# A Nanobody on the Methionine and Histidine Face of a Copper Chaperone

The target is the copper chaperone PCu(A)C from an unclassified Marinobacterium, a member of a family of bacterial proteins that handle copper. The binder is a nanobody, a single antibody domain that reaches its target mainly through three loops, CDR1, CDR2 and CDR3. Structures and binding outcomes alike are computed here; nothing has been measured.

Target sequence: MKRVLIASLLLSSMAQADIEISDQRVRLVPPGQKMTGAFMNIKNTGSDLKVVSAESSISEVVELHTHIKDGEVMRMRKIPAIELPANETTVLQPGSLHVMFINLKQNLTLGQDIDLKLNFSDGSSQQLSVPVKEVMKPGMQKMAGHNDGHSDMKHGEMKHN

Starting nanobody: QVQLQESGGGLVQAGESLRLSCAASGGTSRVFAMGWFRQAPGKEREFVASIEIVFDLTYAMDFVKGRFTISRDNSKNTLYLQMNSLKPEDTAVYYCAAGNTPRDSTTEGLYQYWGQGTQVTVSS

Here is the predicted structure of the unmutated complex.
Amino acid sequence: MKRVLIASLLLSSMAQADIEISDQRVRLVPPGQKMTGAFMNIKNTGSDLKVVSAESSISEVVELHTHIKDGEVMRMRKIPAIELPANETTVLQPGSLHVMFINLKQNLTLGQDIDLKLNFSDGSSQQLSVPVKEVMKPGMQKMAGHNDGHSDMKHGEMKHN
Amino acid sequence: QVQLQESGGGLVQAGESLRLSCAASGGTSRVFAMGWFRQAPGKEREFVASIEIVFDLTYAMDFVKGRFTISRDNSKNTLYLQMNSLKPEDTAVYYCAAGNTPRDSTTEGLYQYWGQGTQVTVSS
């Protein structure tokens, strides 16, 4: 008579060991700002998985977002999950996938560690301690020079159309 | 509440440039995005360009890409729209807007605060 139902319980804890997170950072924002984002690389060495939600004590709301092209414009959108394909690294970065913090409960300071819990589609989770850093858009640092506001275009070589 | 005041509109000839300014005051700490919209006579108001204050990401409609540049000065709480190579079809009232909904910076309905508008007229 006896039963071997016990062995099935051991399998549920292994999914977290297949997820390797690196380059995690929370964007520093000025005092008083109530929103920011977190970015990271998520390497999945296991089966297909998803981040389905996230939690942090630093804000009232934490959402999963991406930026998508919708017709003629780019839009930031809340998404129900971040896909983590097997044997791939998924990149969360400005202008793409990210974790969004809404209604921050305190000001952020450079180097502060922020608690962030990622919940996965298999019921597992991973607890992170994420430093606040200055975060810039990858590879686009000087397109902002056109938004600079001291555009003293004093040369007359500008083409007129 | 957030208050917005535009300036810099006027009459110019085709091919010339203008820079619009929008001074923001009040409770701007909750602002996710600021943007420019325009309304030509007899037309619906349309999105022109925006900036996500939180991430410093900019968006612009294809019809103004390469000609209009959105920017801001954090120290002055001021949003700018640099408009180059102006065409008669750019003639419109230009509105500055601010929104606190962190979902979309290009949809008019997600902007809660609006300026009174500034007229831009481009003669041929």

Residue numbers run sequentially along each chain.

In the predicted complex, all three loops of the starting nanobody sit on a target surface rich in methionine and histidine, edged by charged residues. From CDR2, binder Phe55 reaches into a patch formed by target Arg27, Thr36, Gly37, Phe39, Met76, His98 and Met100. Beside it, binder Glu52 and Tyr59 hydrogen-bond to target His67. CDR1 places Phe32 on target Met35, Met76 and Met100. CDR3 adds Pro102 against target Met35 and Ile102, and two salt bridges: Arg103 with target Glu63, and Asp104 with target Arg75.

## 1. P102G

Should the binder carry P102G, its affinity for the target is predicted to fall sharply. The parent sequence stays as it was. Pro102, in CDR3, rests against target Met35 and Ile102. With glycine there, the model no longer settles on a reliable placement, so no new contacts can be read. A likely reason is that glycine has no side chain to offer these two hydrophobic residues.

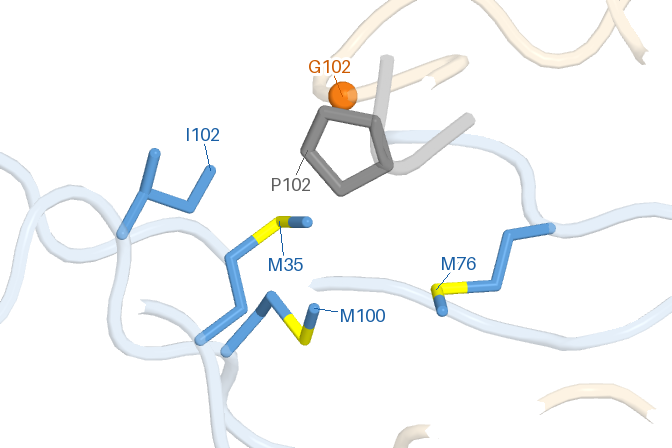
Close-up of P102G, with the old side chain in gray, the new one in orange and target Met35, Met76, Met100 and Ile102 in blue. Here and below, any dashes link polar atoms that lie close in one sampled model; the discussion ignores those that don't recur across predictions.

## 2. L57V

All told, the L57V variant is predicted to bind the target more weakly, and it is not carried forward. Leu57, in CDR2, packs against target His67. Valine contacts target Pro94 and Gly95 instead. Both side chains are hydrophobic, so the difference may lie in size: the shorter valine gives up the histidine contact.

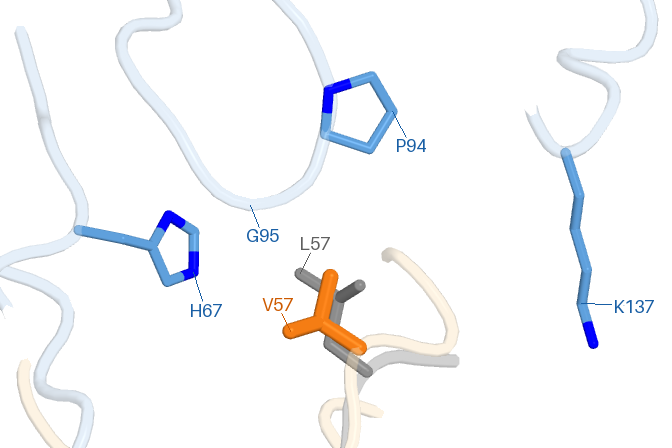
Close-up of L57V, showing target His67, Pro94, Gly95 and Lys137.

## 3. E108P

Predicted affinity after E108P stands above that of the running best, and the variant becomes the parent sequence. Position 108, late in CDR3, has no steady contact with the target as either glutamate or proline. Elsewhere the model even loses contacts: the salt bridge from binder Asp56 to target Arg27, and the packing of binder Leu57 on target His67. The contacts therefore do not explain the gain.

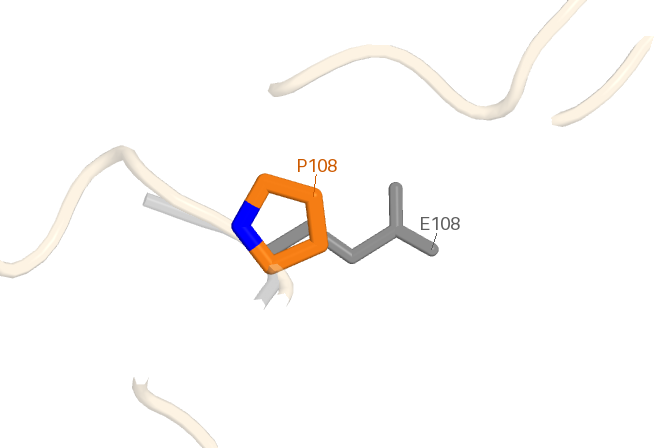
Close-up of E108P, where no target residue lies near enough to be drawn.

## 4. D104W

The thing to know about D104W is that it is predicted to weaken the interaction with the target. The parent keeps aspartate. Asp104, in CDR3, forms a salt bridge with target Arg75 and a backbone hydrogen bond with target Met76. Tryptophan packs on target His67 and Met74 instead, its backbone now bonded to Met74, and the whole pose shifts. The binder's Asp56 and Leu57 regain contacts with target Arg27 and His67, while CDR1 loses its hold on target Lys34. Neutral tryptophan cannot replace the charge attraction to Arg75, which probably accounts for part of the loss.

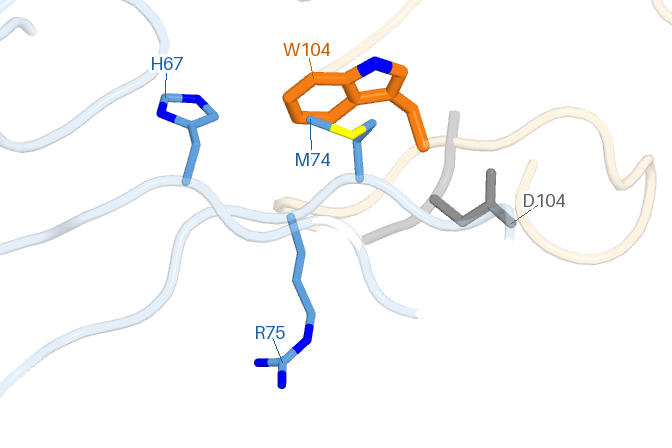
Close-up of D104W, the old binder laid onto the new pose, with target His67, Met74 and Arg75.

## 5. Y59R

Should the binder carry Y59R, its affinity for the target is expected to fall by a large margin, and the substitution is dropped. Tyr59, in CDR2, hydrogen-bonds to target His67 and packs on target Met74. Arginine keeps the methionine contact and hydrogen-bonds to that residue's backbone, but the bond to His67 is gone. The pose shifts, and binder Phe55 leaves target Arg27 and Thr36 while touching His67. Arginine brings a positive charge and no aromatic ring, a plausible reason for its poor fit here.

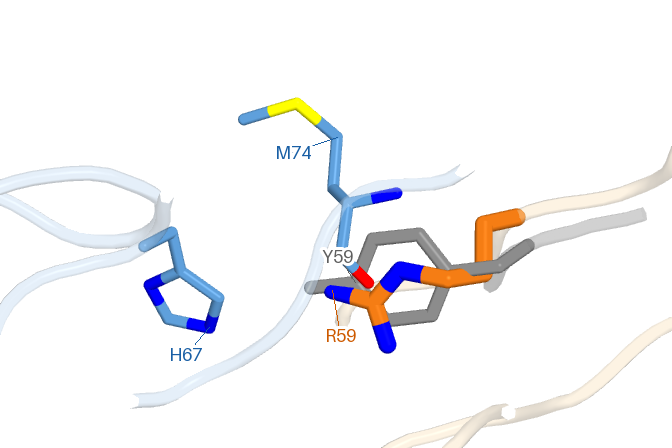
Close-up of Y59R, with target His67 and Met74.

## 6. S29E

All told, the S29E variant is predicted to bind the target about as well as the parent sequence, which stays unchanged. Ser29, in CDR1, packs on target Gly32 and shares a backbone hydrogen bond with target Lys34. Glutamate only grazes Gly32, Gln33 and Lys34, and binder Asp56 also loses its contact with target Lys137. Attraction between glutamate and the positive Lys34 may offset what is lost.

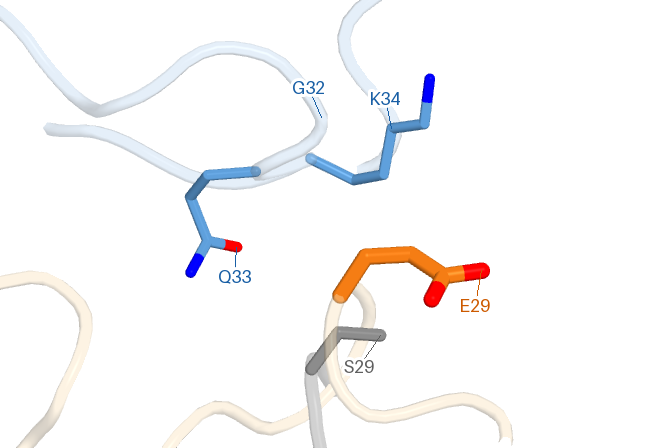
Close-up of S29E, with target Gly32, Gln33 and Lys34.

## 7. G99L

Predicted affinity after G99L stands above that of the running best, and leucine is carried forward. Position 99, at the start of CDR3, has no steady target contact before or after. Nearby, binder Pro102 gains packing on target Met100, while binder Ser29 loses its contacts with target Gly32 and Lys34. The added hydrophobic contact may contribute, but this mixed picture does not settle the cause.

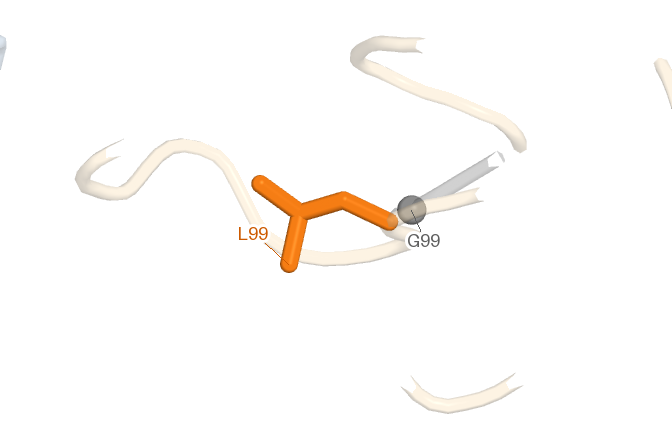
Close-up of G99L, where no target residue lies near enough to be drawn.

## 8. E52D

The thing to know about E52D is that it is predicted to weaken the interaction with the target, so the parent keeps glutamate. Glu52, in CDR2, hydrogen-bonds to target His67. Aspartate loses that bond and makes only slight contact with target Met76. The charge is unchanged, so the shorter side chain is the likely culprit. A salt bridge regained between binder Asp56 and target Arg27 does not make up the difference.

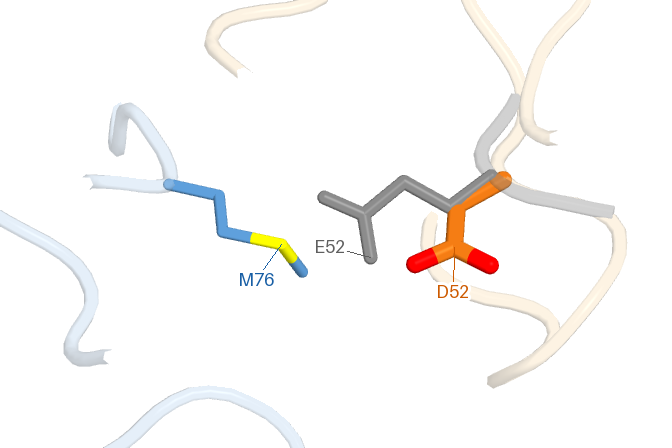
Close-up of E52D, the old binder laid onto the new pose, with target Met76.

## 9. L57V

Should the binder carry L57V, now alongside E108P and G99L, its affinity for the target is again predicted to fall. The parent keeps leucine. In this background Leu57 lies only lightly against target His67 and Gly95, and valine retains just the touch on Gly95. Binder Asp56 gains its salt bridge with target Arg27, yet the result is still worse. As before, valine's smaller hydrophobic surface is a reasonable explanation.

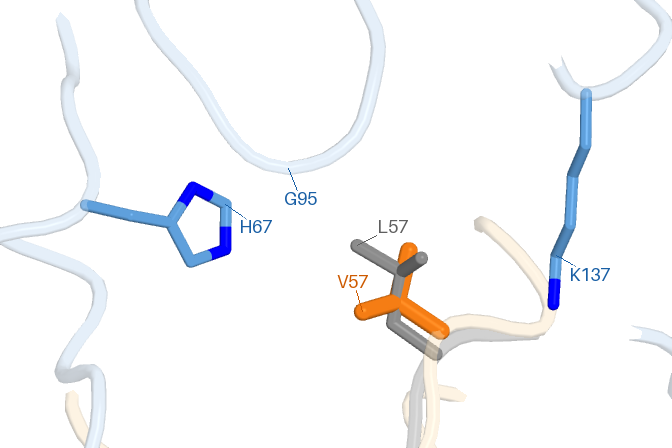
Close-up of L57V in the newer parent, with target His67, Gly95 and Lys137.

## 10. F55R

All told, the F55R variant is predicted to bind the target far more weakly, and it is rejected. Phe55, in CDR2, fills the patch of target Arg27, Thr36, Gly37, Phe39, Met76, His98 and Met100. With arginine, the model finds no dependable pose. Arginine takes away the aromatic ring and sets a positive charge where target Arg27 already carries one, which probably disfavors the arrangement.

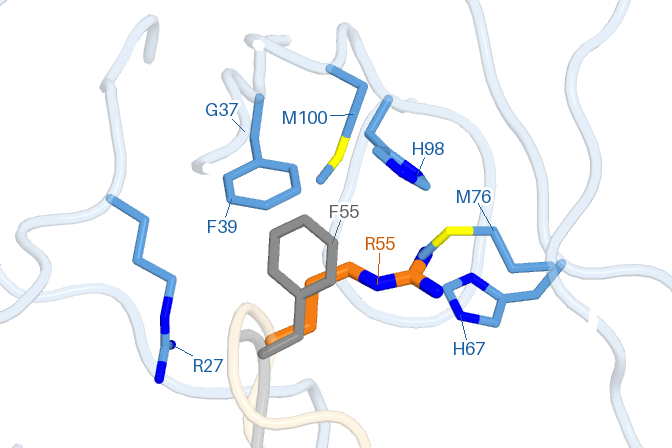
Close-up of F55R, laid onto the earlier design's pose, with target Arg27, Gly37, Phe39, His67, Met76, His98 and Met100.

## 11. P102G

Predicted affinity after P102G stands far below that of the running best, as it did in the starting sequence, and proline stays. Pro102 now packs on target Met35, His65, Met100 and Ile102. This time a pose can be read, though a shifted one: Gly102 only skims Met35, His65 and Met76. Binder Phe55 loses target Arg27, and Asp104 loses its backbone bond to target Met76. The missing side chain again seems the simplest explanation.

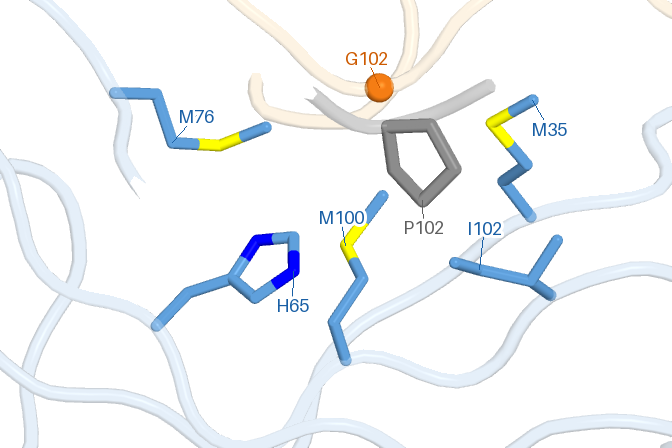
Close-up of P102G in the newer parent, with target Met35, His65, Met76, Met100 and Ile102.

## 12. P102L

The thing to know about P102L is that it is predicted to weaken the interaction with the target severely. The parent retains proline, with its packing on target Met35, His65, Met100 and Ile102. For leucine, no trustworthy placement emerges. Leucine is also hydrophobic, so greasiness alone does not appear to be enough; its larger, more flexible side chain may suit this spot poorly.

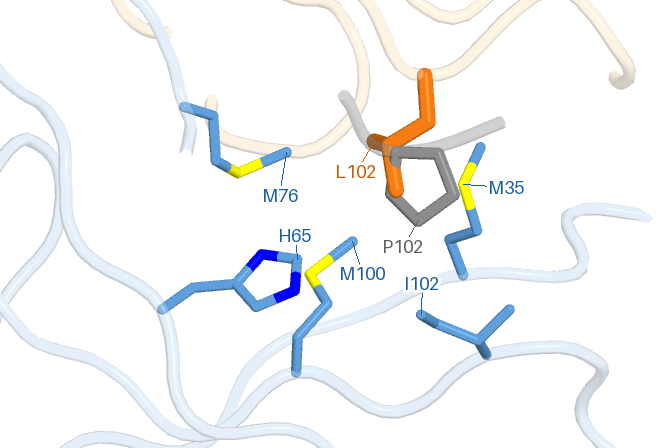
Close-up of P102L, with target Met35, His65, Met76, Met100 and Ile102.

## 13. S29L

Should the binder carry S29L, its affinity for the target is predicted to rise, and the variant becomes the parent sequence. Ser29 by now only grazes target Gly32, Gln33 and Lys34; Leu29 touches Gly32 and Gln33 just as lightly. Binder Val54, in CDR2, gains packing on target Gln33. Leucine's greater hydrophobic surface may help, but such slight contacts explain little.

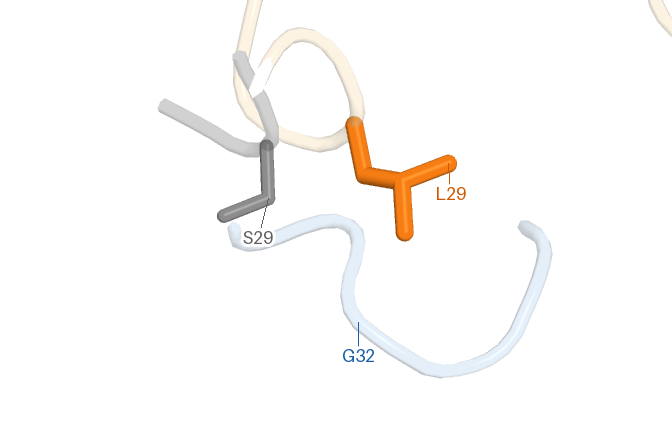
Close-up of S29L, with target Gly32.

## 14. F55W

All told, the F55W variant is predicted to bind the target more weakly, and phenylalanine stays. Trp55 keeps most of the patch but exchanges target Met76 for target His67, and the pose shifts. Binder Val54 loses target Gln33, and binder Thr107 loses its hydrogen bond to target Arg75. Since tryptophan is also aromatic, its extra bulk is the likelier problem.

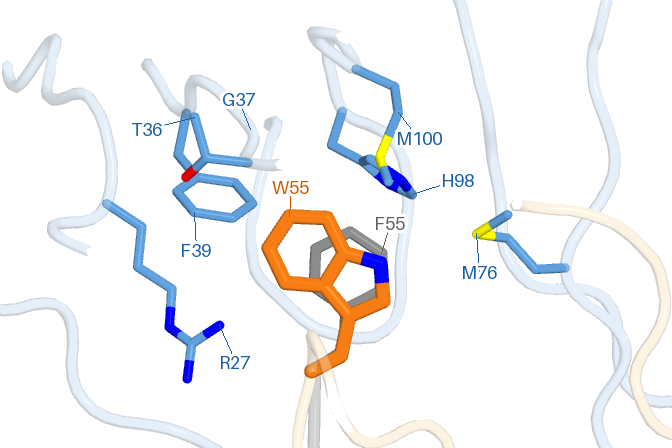
Close-up of F55W, the old binder laid onto the new pose, with target Arg27, Thr36, Gly37, Phe39, Met76, His98 and Met100.

## 15. V31L + T106A

Predicted affinity after V31L + T106A stands above that of the running best, and both substitutions are carried forward. In CDR1, Val31 only brushes target Gln33 and Met35, whereas Leu31 makes a backbone hydrogen bond to Gln33. In CDR3, Thr106 packs on target Val73 and hydrogen-bonds to target Arg75; Ala106 keeps the packing and loses the bond. The two changes arrive together, so neither can be credited alone.

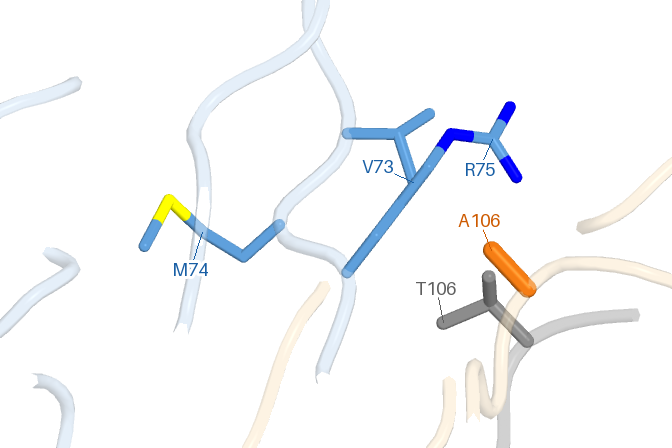
Close-up of T106A from the V31L + T106A variant, with target Val73, Met74 and Arg75.

## 16. L57S

The thing to know about L57S is that it is predicted to weaken the interaction with the target, so leucine remains. Leu57 lightly touches target His67, Pro94 and Gly95. Serine holds no steady contact, and binder Glu52 loses its packing on His67. Serine is small and polar, which probably leaves this edge of the interface less well covered.

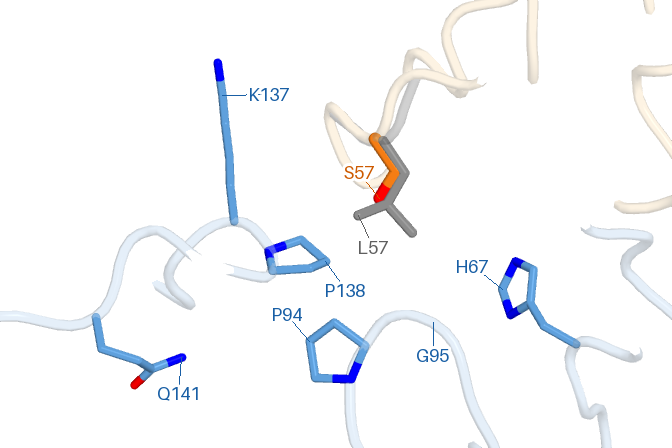
Close-up of L57S, with target His67, Pro94, Gly95, Lys137, Pro138 and Gln141.

## The design that results

The best design is the parent sequence left standing after L57S: the starting nanobody with S29L, V31L, G99L, T106A and E108P. It is predicted to bind far more strongly than the start, through a confidently modelled interface.

Final nanobody: QVQLQESGGGLVQAGESLRLSCAASGGTLRLFAMGWFRQAPGKEREFVASIEIVFDLTYAMDFVKGRFTISRDNSKNTLYLQMNSLKPEDTAVYYCAALNTPRDSATPGLYQYWGQGTQVTVSS

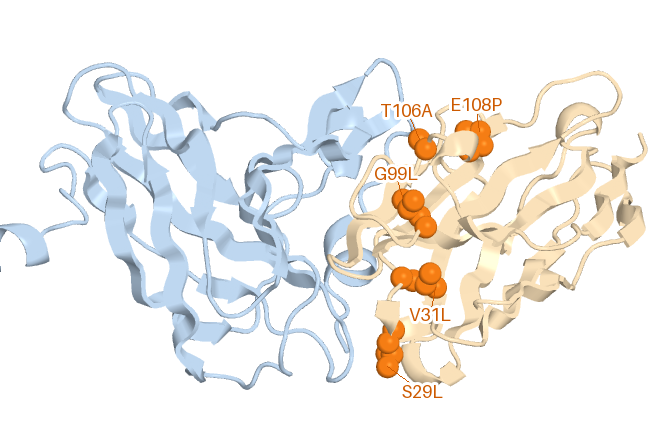
The whole final complex, with the target in pale blue, the binder in pale orange and the side chains that differ from the start as orange spheres.

## What this target wants from a binder

The predictions favor a compact hydrophobic core with polar and charged contacts around it. Position 55 wants phenylalanine for the patch between target Arg27 and Met100: tryptophan is predicted to be worse, and arginine much worse. Position 102 wants proline against target Met35 and Ile102, since both glycine and leucine are predicted to cost a great deal.

Around this core, target His67 favors glutamate at 52 and tyrosine at 59, and target Arg75 favors the negative charge of aspartate at 104. Position 57 favors leucine over valine or serine, even where its contacts are light.

Other gains are harder to explain. Leucine at 99 and proline at 108 help in the predictions without touching the target. Leucine at 29 helps, whereas glutamate, tried in an earlier parent, makes little difference. Leucine at 31 and alanine at 106 are supported only as a pair.

What the predictions advise against is arginine at 55 or 59, trimming Glu52 or Leu57, trading Asp104 for an aromatic residue, and replacing Pro102 with either residue tried.